Student: The target is the DNA-binding protein PH1060 from Pyrococcus horikoshii: MREMAEDIEEIRRRKLMELQRKYLEQQKAQEEAERQQALIEAQIQAILRKILTPEARERLARVKLVRPELARQVELILVQLYQAGQITERIDDAKLKRILAQIEAKTRREFRIKW

The starting binder is a nanobody: EVQLVESGGGLVQPGRSLTLSCAASGFPVSERSLGWYRQAPGKQRELVAAIFLDVTSYADSVKGRFTISRDNAKNSIYLQMNSLRPEDTALYYCAAVDLRPPPPLTYWGQGTQVTVSS

Computed backbone of the complex, before any changes:
Amino acid sequence: MREMAEDIEEIRRRKLMELQRKYLEQQKAQEEAERQQALIEAQIQAILRKILTPEARERLARVKLVRPELARQVELILVQLYQAGQITERIDDAKLKRILAQIEAKTRREFRIKW
Amino acid sequence: EVQLVESGGGLVQPGRSLTLSCAASGFPVSERSLGWYRQAPGKQRELVAAIFLDVTSYADSVKGRFTISRDNAKNSIYLQMNSLRPEDTALYYCAAVDLRPPPPLTYWGQGTQVTVSS
């Protein structure tokens, strides 16, 4: 009886230590994820500053206020094109406007089909 | 399967023109960013011209002389090269970028040689 009670208490103590370790690991993982997200966002904005003219950046900021998902999609596409080496010169406002319009039209077509 | 097949290279004299073609299969050329790259012996590969959603861009060394275009019906892109110079001598590659996966995947053709010499 006493040996069984000690085994149960040892199992509980191991379980508590495991839960505490998992909590600390989870908290550390969350802090790491938040830091990585901030670094990624800073990198995205630095690339956009290099590849967009000031006027194009202002247009994208205005689009972000009313259509944040469209603006984000375009930001990521442009960053990916830059990283793939497909951008040789800065994208001016006229070029950005055409890109925005074509991506929006493509999204609208896909949404409109067959309902 | 994605394939890019370049053609139109050759030996030409300085000041002449040449048109390169890149026929694509496995994807519509209207849906991806495509470009022409070149690599001279002993040098790194460089982007010459790119086209994405009817927006074009050019390396400074070729602006005003080279024109990239896309023909969606033939599923092809082209590079019109005017006023060719000996420094344009290189192996020219067509490339397409698939942006759907992270990181983006780049597909390359085998290249077509352009030699500008007297």

Where do they meet?

Tutor: On a mostly helical stretch of the target, with a loop around G85 to I91. The binder's CDR2 lies against helical residues such as I99 and Q102, and its CDR3 against Q80 and A84. CDR1, CDR2 and the framework all reach the loop. Numbering runs sequentially along each chain, not by an antibody scheme. All structures and binding changes here are computed, with no measurement to confirm them.

Student: Binder L53 touches target Q102 and I103, and binder V55 touches K95 and I99. What does L53T+V55L do?

Tutor: Predicted binding is reduced, so the starting sequence remains the working design. No reliable pose emerges. Threonine may cover too little nonpolar surface, or leucine may crowd the helix, but the edits cannot be separated.

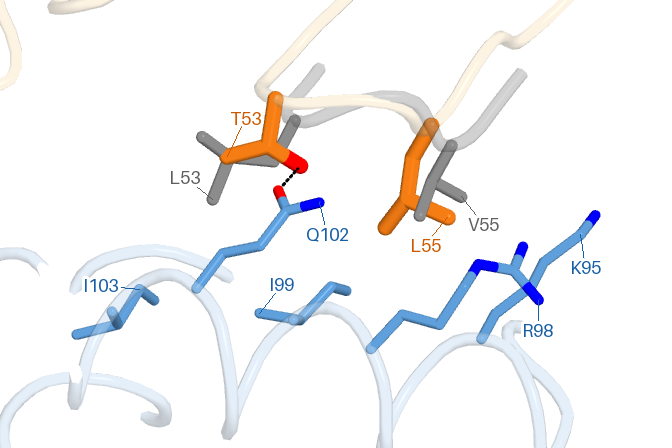
L53T+V55L near target K95, I99, Q102 and I103, with old side chains gray, new ones orange and target residues blue. Dashes in these pictures mark polar contacts in a single prediction; some don't hold up in repeat predictions, and the text doesn't count them.

Student: L53 also hydrogen-bonds to target Q102 through its backbone. What about L53A alone?

Tutor: Predicted binding is essentially unchanged, and the edit is not kept. Alanine rests against target I99 and Q102, while the backbone of binder S30 picks up a hydrogen bond to Q102. That may offset the smaller side chain.

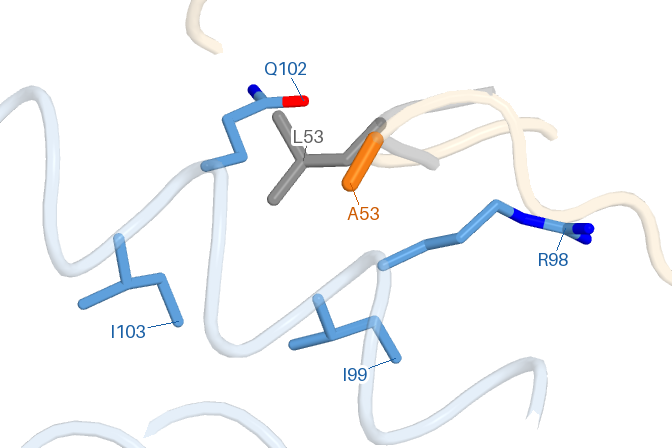
L53A beside target I99, Q102 and I103.

Student: In CDR3, L99 lies against target Q80 and L81. How does L99S fare?

Tutor: It reduces predicted binding, and the binder's placement becomes uncertain. Small, polar serine probably cannot cover target L81 as leucine does.

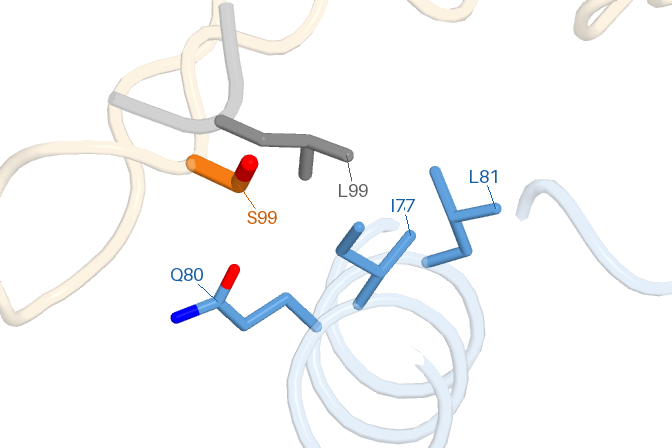
L99S beside target I77, Q80 and L81.

Student: And L53N+P104I? Binder L53 meets target Q102 and I103, while P104 meets target Q80.

Tutor: Predicted binding is greatly reduced, with no dependable pose. Asparagine may suit the nonpolar contact poorly, and losing proline may loosen CDR3. Either or both could be responsible.

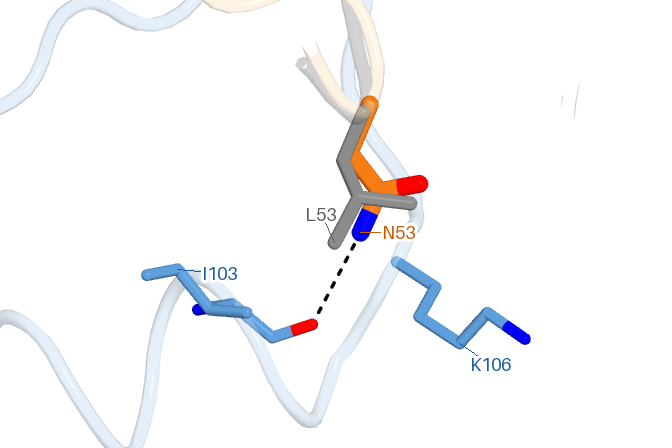
L53N near target I103 and K106, with the old binder overlaid on the new pose.

Student: Binder V97 sits against target A84 and Q86. What happens with V97H?

Tutor: This variant has reduced predicted binding. Its contacts are uncertain, but the larger, more polar ring may not fit where valine does.

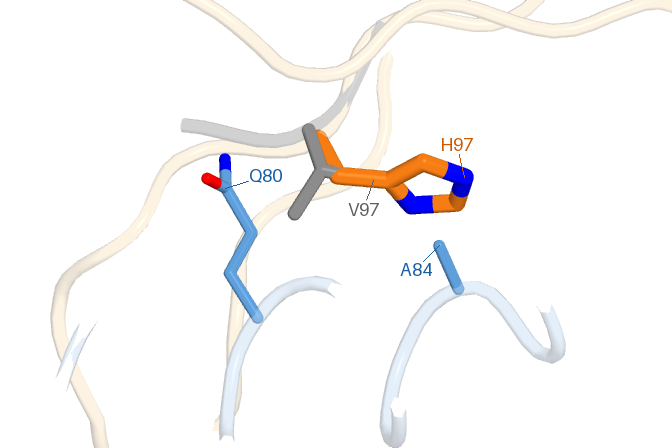
V97H near target Q80 and A84, with the old binder overlaid on the new pose.

Student: What does L53R do, replacing the leucine on target Q102 and I103?

Tutor: Predicted binding is sharply reduced, and the pose cannot be trusted. A long, positive side chain is plausibly unwelcome on a nonpolar patch flanked by target R98 and K106.

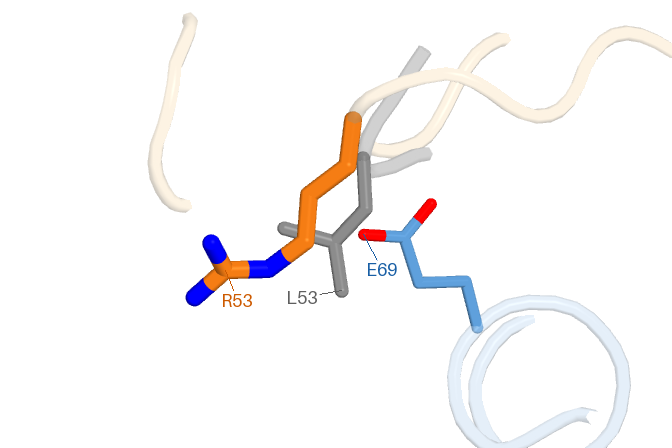
L53R near target E69, with the old binder overlaid on the new pose.

Student: In CDR2, S57 hydrogen-bonds to target T88 and touches E89. What about S57M?

Tutor: Predicted binding is improved, and this becomes the working design. Methionine reaches target I87 and I91. Covering these nonpolar loop residues appears to outweigh losing serine's hydrogen bond, along with backbone bonds to target E89 and Q102.

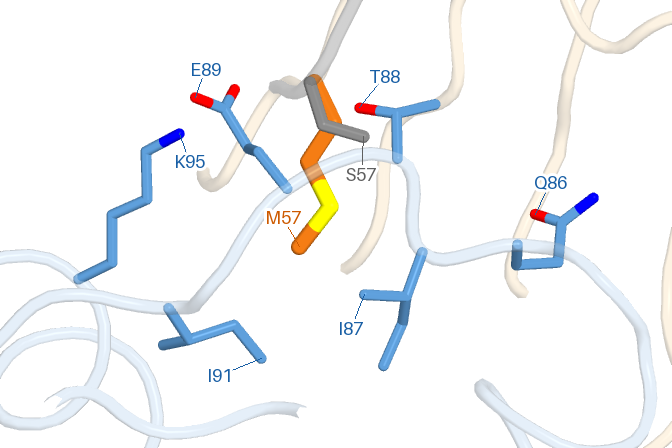
S57M beside target I87, T88, E89 and I91.

Student: In CDR1, L34 only grazes target Q86, while binder L99 contacts Q80 and L81. How does L34N+L99V do?

Tutor: The pair improves predicted binding, and both edits are carried forward. N34 stays at the fringe. V99 keeps leucine's partners, adds target I77 and forms a backbone hydrogen bond to Q80. Valine may fit more snugly, though this variant cannot assign the credit.

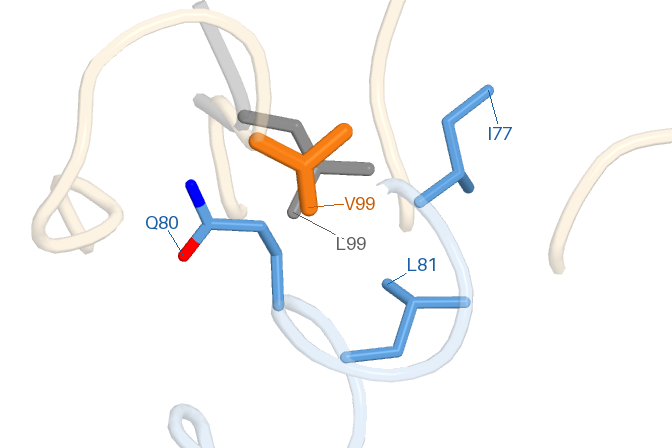
L99V beside target I77, Q80 and L81.

Student: Binder M57 now rests on target I87 and I91. What does M57Q change?

Tutor: Predicted binding stays about level, so methionine remains. Glutamine keeps target I87 and hydrogen-bonds to T88 and to the backbone of T88 and E89. Those bonds seem to compensate for leaving I91.

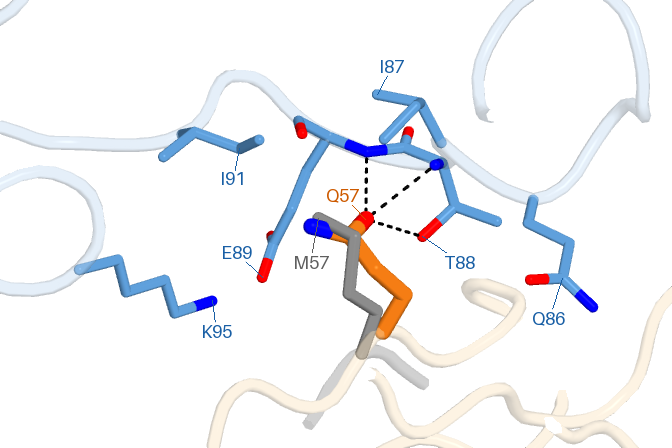
M57Q beside target I87, T88, E89 and I91.

Student: Binder V99 touches target I77, Q80 and L81. What if V99L restores the leucine?

Tutor: Predicted binding is about the same, and valine stays. Leucine loses target I77 but retains the backbone bond to Q80, so that bond does not require valine. This suggests L34N contributes to the earlier gain, although its contacts do not show how.

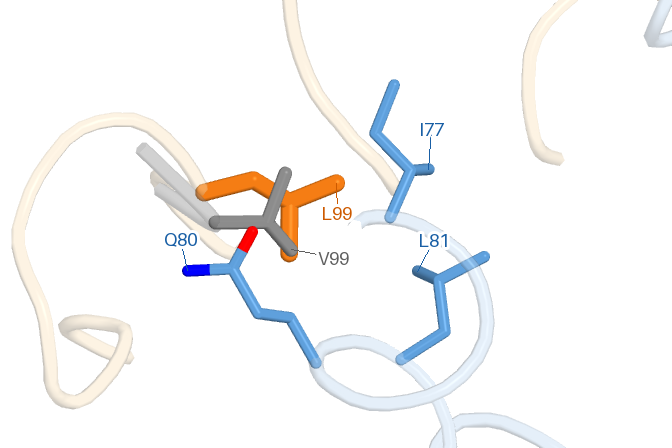
V99L beside target I77, Q80 and L81.

Student: In CDR2, F52 also lies on target I77 and L81. What about F52I?

Tutor: Predicted binding is greatly reduced. Isoleucine only skims target L81, Q86 and I87, and neighbouring binder L53 loses target I99 and I103. The aromatic ring probably both fills this hydrophobic space and positions CDR2.

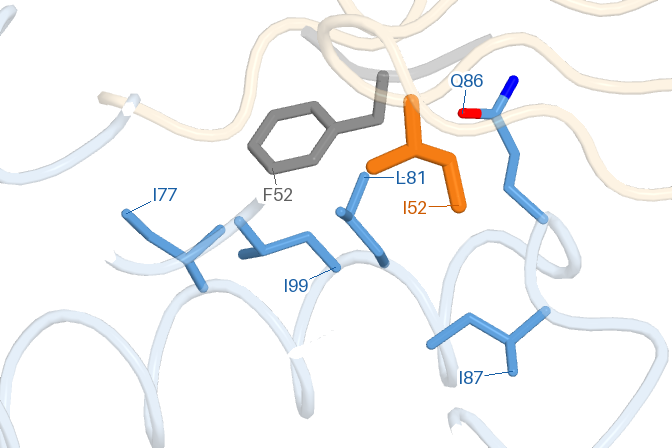
F52I among target I77, L81, Q86, I87 and I99.

Student: In the working design, D54 forms a salt bridge with target R98 and a hydrogen bond with Q102, while binder A59 brushes T88. How does D54Q+A59K fare?

Tutor: It has reduced predicted binding. Q54 still bonds to target Q102, but has a backbone hydrogen bond to R98 in place of the salt bridge. K59 hardly reaches T88. The lost charge pair is a likely cause, though lysine may contribute.

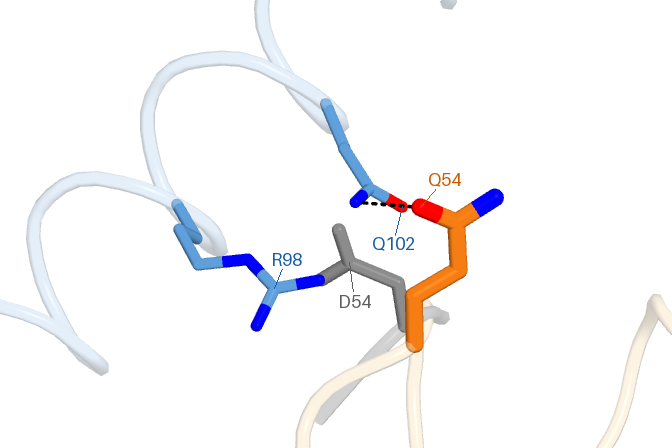
D54Q beside target R98 and Q102.

Student: Binder A50 sits against target Q86. What happens with A50Y?

Tutor: There is a large reduction in predicted binding, and no credible pose. Tyrosine probably needs far more room than the target loop leaves here.

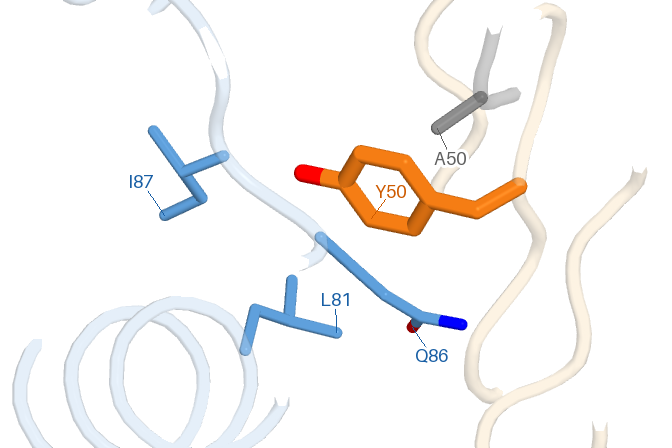
A50Y beside target L81, Q86 and I87.

Student: And D54N alone, at the aspartate that holds target R98 and Q102?

Tutor: Predicted binding is reduced. Asparagine loses the salt bridge and scarcely meets Q102. Since it is nearly aspartate's size but neutral, the negative charge appears to be what matters.

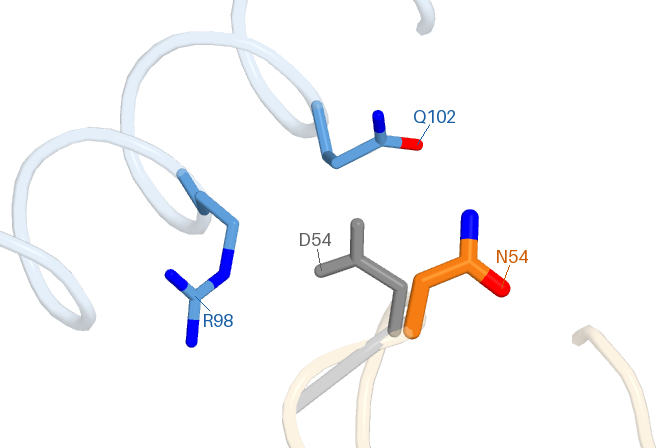
D54N beside target R98 and Q102.

Student: Binder V55 contacts target K95 and I99, and P102 in CDR3 grazes target Q80. What does V55D+P102Y do?

Tutor: Together they reduce predicted binding. D55 gives up valine's contacts and pairs with target R98, while binder D54 loses its own bridge to that arginine. Y102 remains peripheral. The variant may sacrifice packing merely to move a salt bridge, but neither edit is isolated.

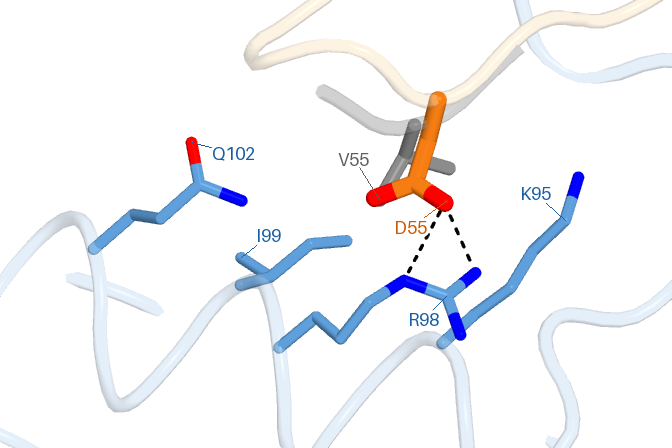
V55D beside target K95, R98, I99 and Q102.

Student: Binder A59 makes only faint contact with target T88. What about A59Y?

Tutor: Predicted binding is effectively unchanged, so alanine stays. Tyrosine's contact is just as faint, suggesting that there is room for the ring but little for it to grip.

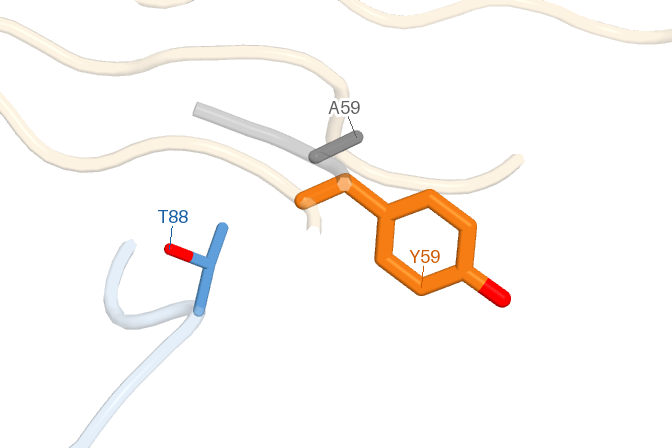
A59Y beside target T88.

Student: How does D54Y fare, replacing the partner of target R98 and Q102?

Tutor: Predicted binding is probably reduced, though this is less certain. Tyrosine lies against Q102 and makes a backbone hydrogen bond to R98. That seems a poor exchange for the salt bridge and the bond to Q102, and aspartate stays.

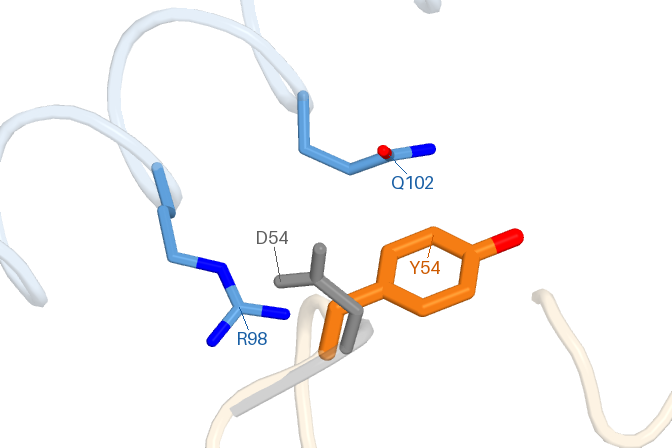
D54Y beside target R98 and Q102.

Student: In CDR1, S30 has no consistent contact with the target. What does S30D do?

Tutor: It improves predicted binding and joins the working design. Aspartate only just reaches target K106. Attraction between their opposite charges may help, but so slight a contact does not establish the reason.

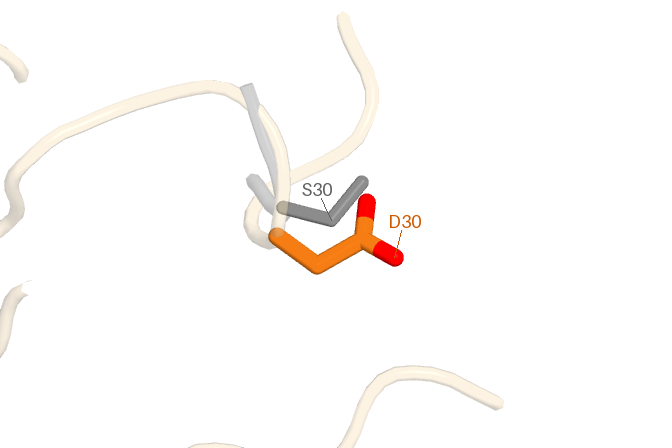
S30D, with no target residue close enough to be drawn.

Student: Which design is best overall?

Tutor: The one carrying S30D+L34N+S57M+L99V: EVQLVESGGGLVQPGRSLTLSCAASGFPVDERSNGWYRQAPGKQRELVAAIFLDVTMYADSVKGRFTISRDNAKNSIYLQMNSLRPEDTALYYCAAVDVRPPPPLTYWGQGTQVTVSS

Its predicted binding is greatly improved over the start, and its interface is modelled with moderate confidence.

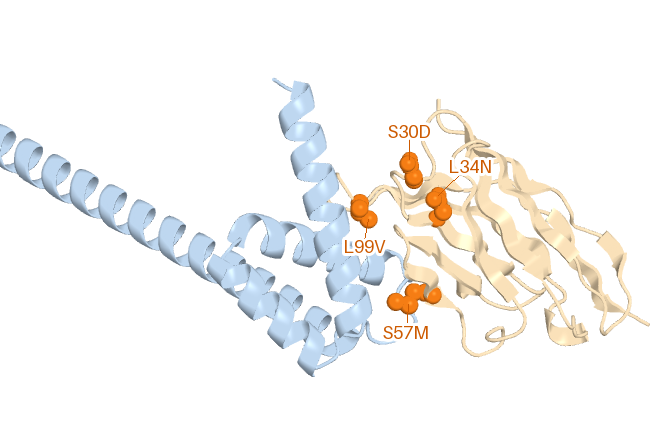
The final complex, with the target pale blue, the binder pale orange and side chains that differ from the start as orange spheres.

Student: So what does this target want from a binder?

Tutor: The predictions favor a nonpolar core, with aromatic F52 and either valine or leucine at binder position 99 covering target I77 and L81. Binder L53 and V55 cover the helix around target I99, although alanine is tolerated at 53. At binder position 57, they favor a side chain long enough to reach target I87, with methionine and glutamine doing about equally well.

Around that core, they favor negative charge: binder D54 paired with target R98, and D30 in the vicinity of target K106. Binder N34 is worth retaining, though its role is unexplained.

The predictions argue against bulk at binder positions 50 and 97, arginine at 53, serine at 99, and removing either the ring at 52 or the charge at 54.